Researcher: The target is a PPOX class F420-dependent oxidoreductase from Luedemannella.

Target sequence: MNLLELGAEPYVLLTTFRRDGTPVATPLWAARDGEAVYVWTPLRSAKVKRLRHTSRVLVAPCTMRGEPTGEAVEGVAELLDKEGSARVRKMIKKKYRLQGWLIVGASELFKGKDSTVGIRITGS

Starting minibinder: MPGLSPDERAIRFIERTVAAMAERGGEPNAREIARRFARDTVRMYRMLFADDIEAFLRALRAM

A model of the two together, with the target as the first chain:
Amino acid sequence: MNLLELGAEPYVLLTTFRRDGTPVATPLWAARDGEAVYVWTPLRSAKVKRLRHTSRVLVAPCTMRGEPTGEAVEGVAELLDKEGSARVRKMIKKKYRLQGWLIVGASELFKGKDSTVGIRITGS
Amino acid sequence: MPGLSPDERAIRFIERTVAAMAERGGEPNAREIARRFARDTVRMYRMLFADDIEAFLRALRAM
């Protein structure tokens, strides 16, 4: 399974790395748009902190509980600005339908649009 | 008797709403579909935010 096919999976396991190289894997929603895969996460999360110093990531298909179901693919992650992050929230709502609307809507209402960030992942 | 957990309260709120929608649409397994959807939604929220699920429930009720 290539990176773009992973963007169509219900869940992906995103691996980010600590400064010492230790991998940390987190299950996330994902959406494909064009030649990239996008994920959405809290701006103040540990994974975002890791991406600020190391943009290399691994992406694998997984269960909702984060159990890998296939091979990991390497990618490069880029944190998006407000406009890019808003586009990702729209992608998530489109892909995940009612569940996406509920979760994105609750986040916007209680935490605000600036409390989350979109991440673009491209092939390395 | 102990009260329901915050997660179970959120699950039941979502379940009731979704089951009513599915019943109006004629879905024969509305309750089971709605409960699975509600459980998955609460799990997904916790996975993404690791937050007090009470805040999630309050946001849902406000929507």

Modeller: Every structure and outcome here comes from computational prediction, and none is measured in an assay.

Researcher: What does R43E/A55E do? The binder's Arg43 lies against target Met64 and Arg65, and its Ala55 touches target Phe110.

Modeller: The pair is predicted to be beneficial and becomes the working design. Both glutamates keep those contacts and add salt bridges, Glu43 to target Arg65 and Glu55 to target Lys111. Replacing repulsion between two arginines with attraction probably helps, but neither change is tested alone.

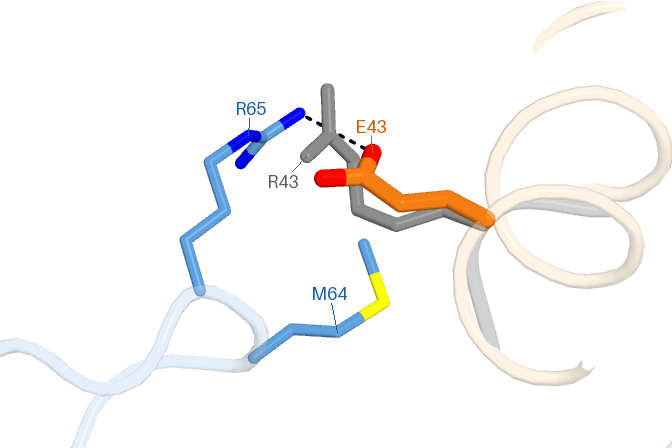
R43E beside target Met64 and Arg65, with the old side chain gray, the new one orange and target residues blue. The close-ups each come from a single predicted structure, whose polar contacts are dashed; some don't hold up in repeat predictions, and the text doesn't count them.

Researcher: And A59V, in the binder's third helix? The alanine rests on target Ala106 and Phe110.

Modeller: It is predicted to be strongly deleterious. Valine also reaches target Leu109, but binder Arg58 loses Phe110. A branched side chain may be too bulky where these helices meet.

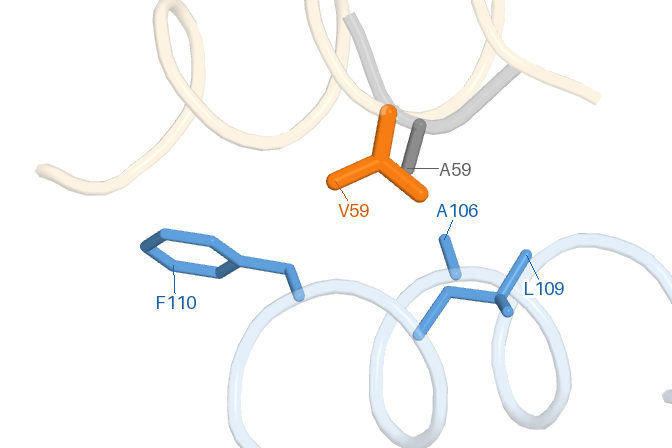
A59V with target Ala106, Leu109 and Phe110.

Researcher: How about M63Y? The binder's last residue touches target Gly105 and Ala106.

Modeller: That is also predicted to be strongly deleterious. Tyrosine finds no stable contact with the target, perhaps because a rigid ring cannot settle against these small residues as flexible methionine does.

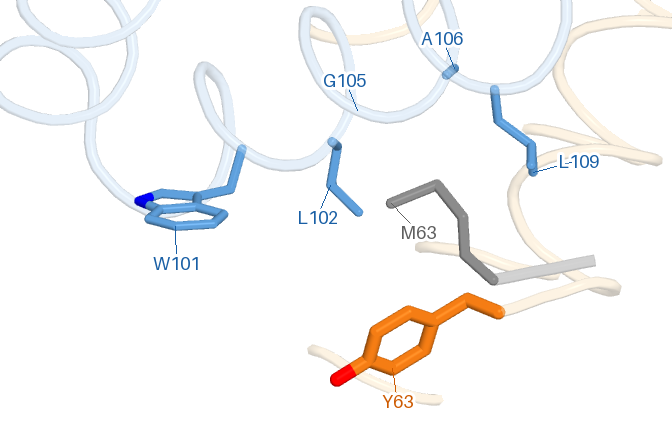
M63Y near target Gly105, Ala106 and Leu109.

Researcher: In the binder's second helix, Met44 sits among target Tyr11, Trp29, Met64 and Ile103. What happens with M44F?

Modeller: The prediction is neutral, so methionine stays. Phenylalanine keeps all four partners and adds target Leu28, while binder Leu48 trades target Trp29 for Pro42. Either large hydrophobic side chain seems to suit this greasy patch.

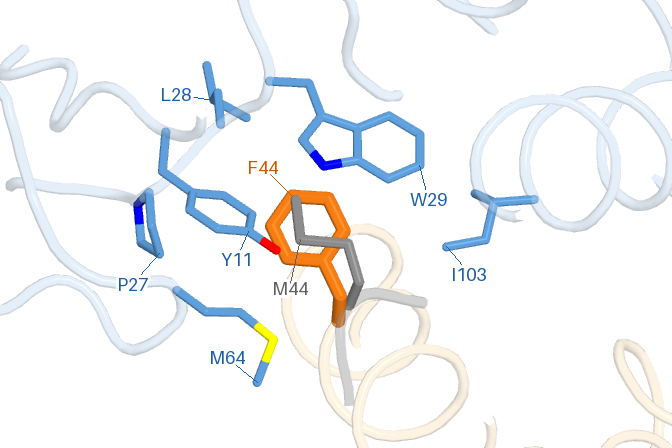
M44F among target Tyr11, Leu28, Trp29, Met64 and Ile103.

Researcher: What about I14L/E55D? Binder Ile14 grazes target Leu102, and Glu55 touches Phe110 and pairs with Lys111.

Modeller: Together they are predicted to be deleterious. Leu14 still only grazes Leu102. Asp55 keeps Phe110 but loses the salt bridge, which binder Asp52 takes over, and the binder's Ala59, Leu60 and Met63 each lose a contact. The shorter acid may seat the third helix less well, though I14L could contribute.

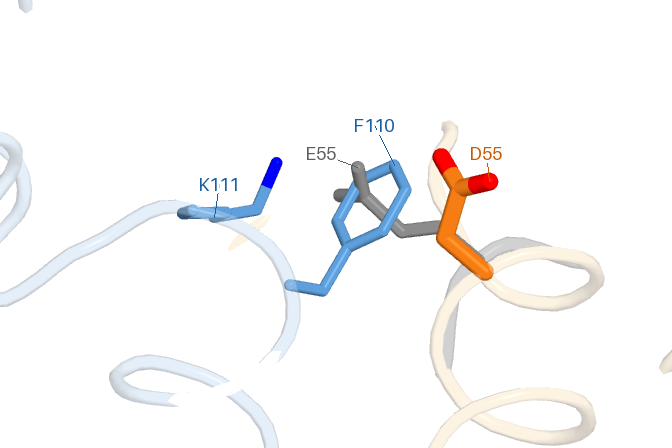
E55D beside target Phe110 and Lys111.

Researcher: And E43Q/A62G? Binder Glu43 touches target Met64 and pairs with Arg65, while Ala62 brushes Leu109 and Phe110.

Modeller: This mutant is predicted to be deleterious. Uncharged Gln43 keeps only Met64, Gly62 only brushes Leu109, and binder Met63 loses target Ala106. The missing salt bridge could be responsible, as could glycine's tendency to loosen a helix.

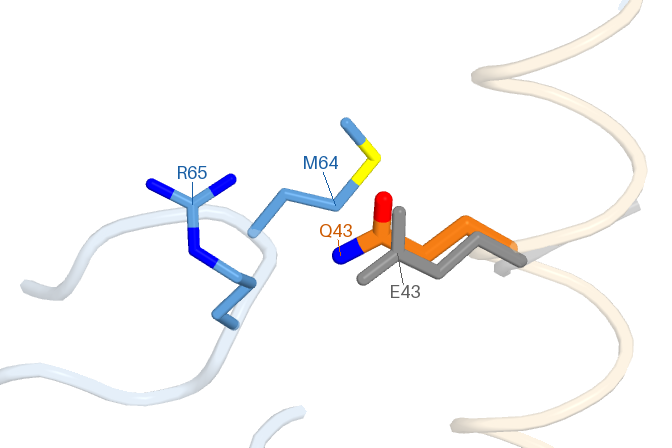
E43Q with target Met64 and Arg65.

Researcher: What does A10S do? This alanine, in the binder's first helix, has no consistent contact with the target.

Modeller: It is predicted to be beneficial, and the mutant becomes the working design. Ser10 only lightly touches target Ala106, Ser107, Phe110 and Lys111, but the binder shifts its pose. Its first helix now engages the target: Asp7 forms a salt bridge with Lys111, Arg9 rests on Phe110 and Phe13 on Ala106. Binder Glu43 leaves Arg65, and the third helix moves toward target Pro27 and Arg65. The gain probably comes from this rearrangement, though the contacts don't explain why serine prompts it.

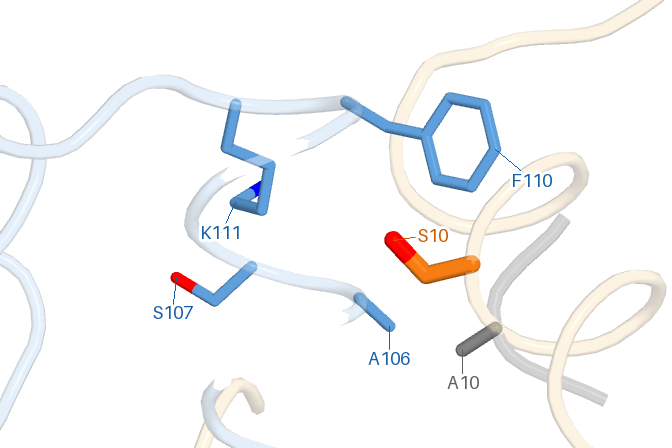
A10S near target Ala106, Ser107, Phe110 and Lys111, with the old binder laid onto the new pose.

Researcher: In that pose, binder Phe56 lies against target Pro27, Met64 and Arg65. How does F56W fare?

Modeller: A deleterious effect is predicted. Tryptophan adds a hydrogen bond to the Met64 backbone but gives up Pro27. Binder Ile53 gains target Ala25, while Met47 loses target Trp29 and Leu57 loses Arg65. The larger ring seems to disturb more packing than the new contacts repay.

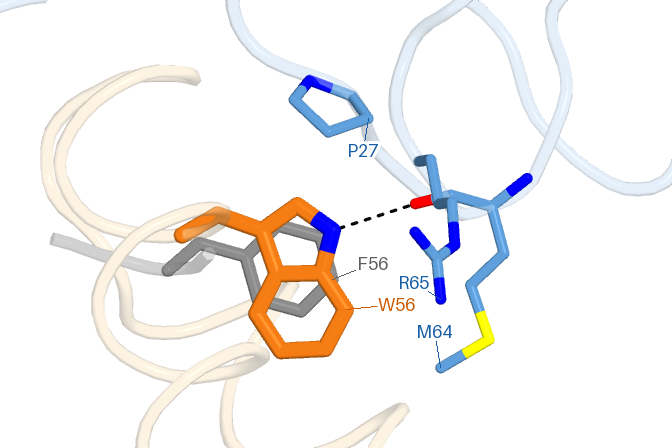
F56W with target Pro27, Met64 and Arg65.

Researcher: What about I14V/M47F? Binder Ile14 now packs against target Leu102 and Ala106, and Met47 against Tyr11, Pro27, Leu28, Trp29 and Met64.

Modeller: The combination is predicted to be strongly deleterious. Val14 hardly reaches its two partners. Phe47 keeps Pro27 and Met64 and gains Arg65, but abandons Tyr11, Leu28 and Trp29. Either the shortened side chain or the stiff ring could account for the loss.

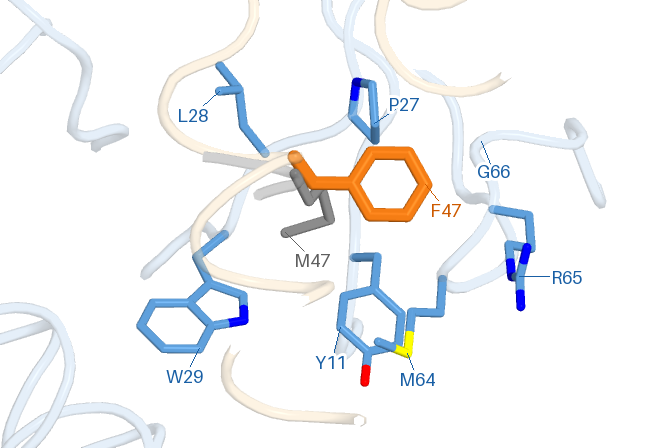
M47F among target Tyr11, Pro27, Leu28, Trp29, Met64 and Arg65.

Researcher: And T41H? Binder Thr41 hydrogen-bonds to target Gln99 and touches Leu102 and Ile103.

Modeller: Histidine is predicted to be strongly deleterious. It still touches Gln99 and Leu102, but loses the hydrogen bond and Ile103, and binder Phe37 comes away from target Leu98 and Gln99. Threonine probably fits because it offers both a hydroxyl and a methyl group in little space.

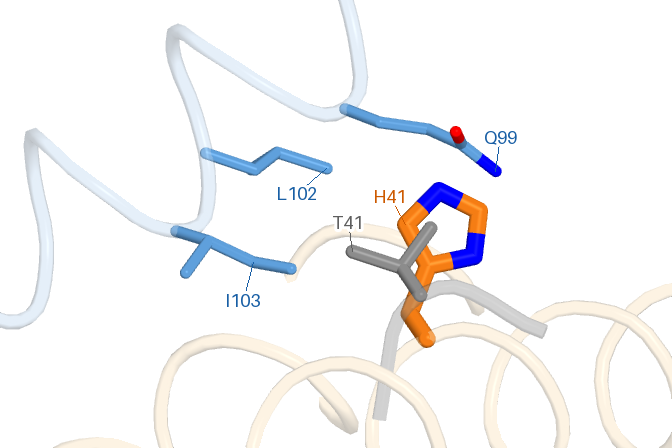
T41H beside target Gln99, Leu102 and Ile103.

Researcher: How about F13Y/M44T? Binder Phe13 covers target Ala106, Leu109 and Phe110, and Met44 now touches Trp29 and Gln99.

Modeller: The predicted effect is strongly deleterious. The pose shifts, Tyr13 has no lasting contact, and Thr44 touches Trp29 and Ile103. Binder Asp7, Arg9 and Ile14 lose their contacts too, although Glu55 returns to target Phe110 and Lys111. A hydroxyl may be unwelcome on Phe13's nonpolar patch, or threonine may be too small at 44.

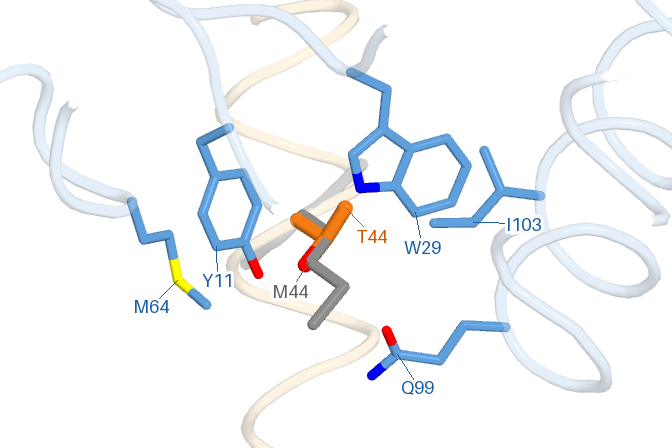
M44T with target Trp29, Gln99 and Ile103.

Researcher: Binder Leu48 sits against target Leu28, Trp29 and Ile103. What does L48F do?

Modeller: It is predicted to be strongly deleterious. Phenylalanine keeps the same partners, but neighbouring binder Met47 loses target Tyr11, Leu28 and Trp29. The ring probably crowds the patch that the two residues share.

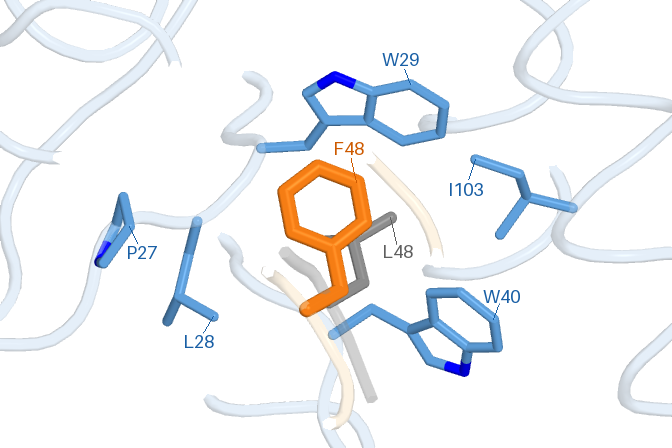
L48F among target Leu28, Trp29 and Ile103.

Researcher: And D7W/R9Y? Binder Asp7 pairs with target Lys111, and Arg9 lies on Phe110.

Modeller: These changes are predicted to be strongly deleterious. Neither aromatic residue holds on to the target, and binder Phe13 loses Ala106, Leu109 and Phe110. The original charged residues seem to help anchor the first helix, though their separate roles are unresolved.

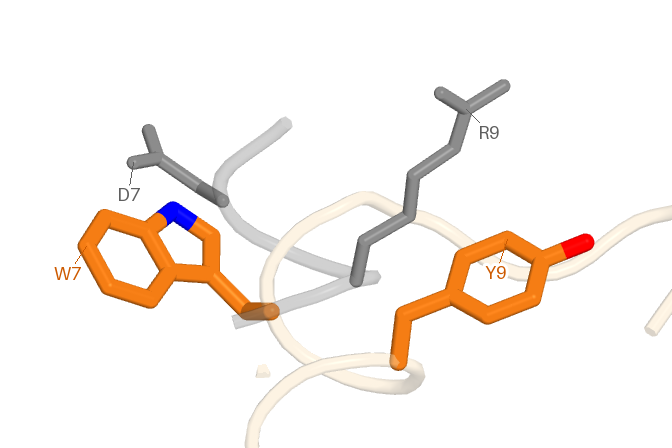
D7W/R9Y, with the old binder laid onto the new pose and no target residue close enough to draw.

Researcher: Back at binder Leu48, with its contacts to target Leu28, Trp29 and Ile103, what about L48P?

Modeller: Proline is predicted to be strongly deleterious. It only skims target Pro27 and Leu28, and binder Met47 again loses Leu28 and Trp29. It is short and lacks the backbone hydrogen a helix needs, so it probably underfills the site and distorts the helix.

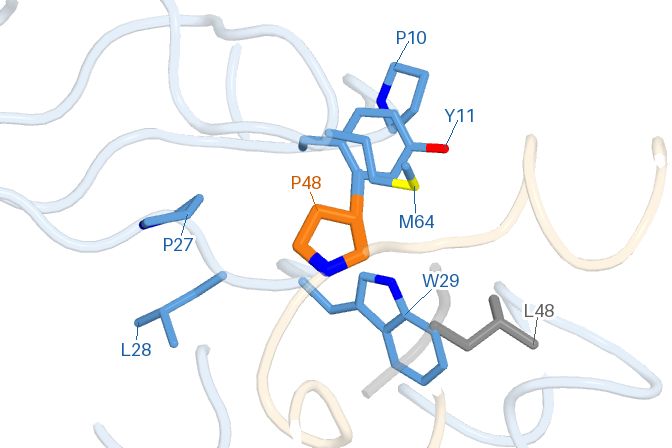
L48P near target Pro27, Leu28 and Trp29, with the old binder laid onto the new pose.

Researcher: What happens with S10W? Binder Ser10 sits just within reach of target Ala106, Ser107, Phe110 and Lys111.

Modeller: The mutant is predicted to be strongly deleterious. Tryptophan packs against all four and Ile103, but binder Ile14 loses target Ala106, and Thr41 loses packing against Gln99 and Leu102. The bulky ring may prop the helices apart where serine lets them approach.

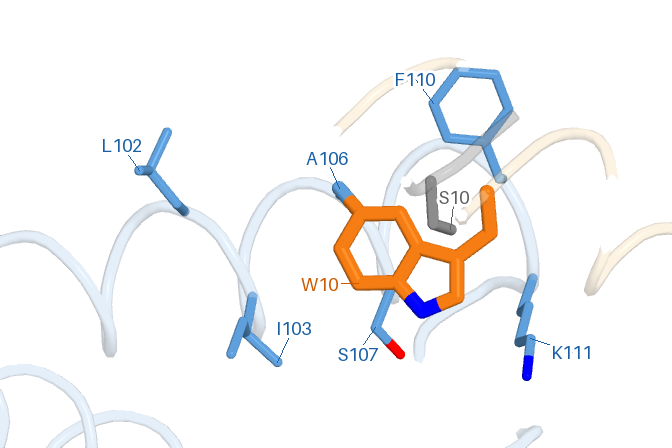
S10W with target Ile103, Ala106, Ser107, Phe110 and Lys111.

Researcher: And E43P/F49T? Binder Glu43 touches target Met64, and Phe49 nestles among Trp40, Pro42, Lys111 and Thr116.

Modeller: A strongly deleterious outcome is predicted. No reliable binding pose emerges, so new contacts cannot be assigned. Proline could break the second helix, and threonine could leave the phenylalanine's site largely empty.

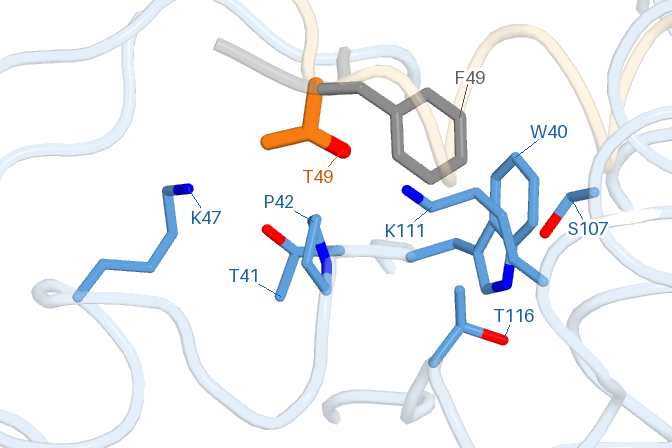
F49T near target Trp40, Pro42, Lys111 and Thr116, with the mutant laid onto the earlier design's pose.

Researcher: Which design comes out best overall?

Modeller: The one carrying A10S/R43E/A55E, which is predicted to be a large improvement on the start, with a confidently modelled interface.

Final sequence: MPGLSPDERSIRFIERTVAAMAERGGEPNAREIARRFARDTVEMYRMLFADDIEEFLRALRAM

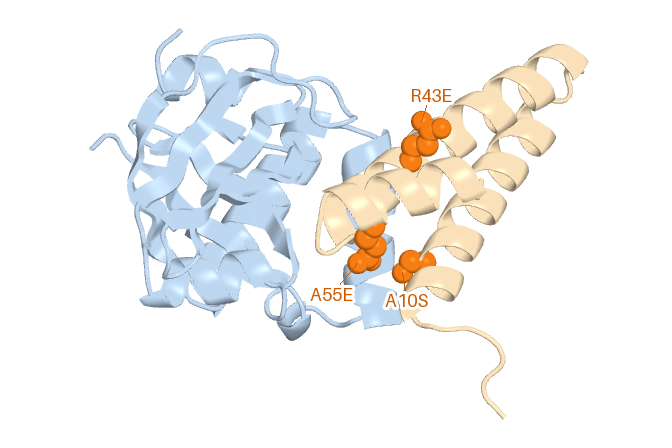
The final complex, with the target pale blue, the binder pale orange and side chains that differ from the start as orange spheres.

Researcher: So what does this target want from a binder?

Modeller: The predictions favor closely fitted hydrophobic packing with a few polar anchors. On the binder's second helix, they favor Met47 and Leu48 against target Leu28 and Trp29, a large hydrophobic residue at 44, and compact Thr41 bonded to target Gln99. Binder Phe49 covers target Trp40 and Pro42, and Phe56 covers Pro27 and Met64.

On the first helix, they favor small Ser10, with Phe13 and Ile14 along the target helix from Leu102 to Phe110. Acidic residues suit target Lys111, reached finally by binder Asp7, and seem to suit Arg65 in the earlier pose. The preferences at binder positions 7, 13, 14, 43, 47, 49 and 55 rest on paired changes and are less certain.

The predictions disfavor proline in the second helix and extra bulk at binder positions 10, 41, 48 and 56, or at 59 and 63 in the earlier pose. A bigger side chain can gain contacts of its own while costing its neighbours theirs.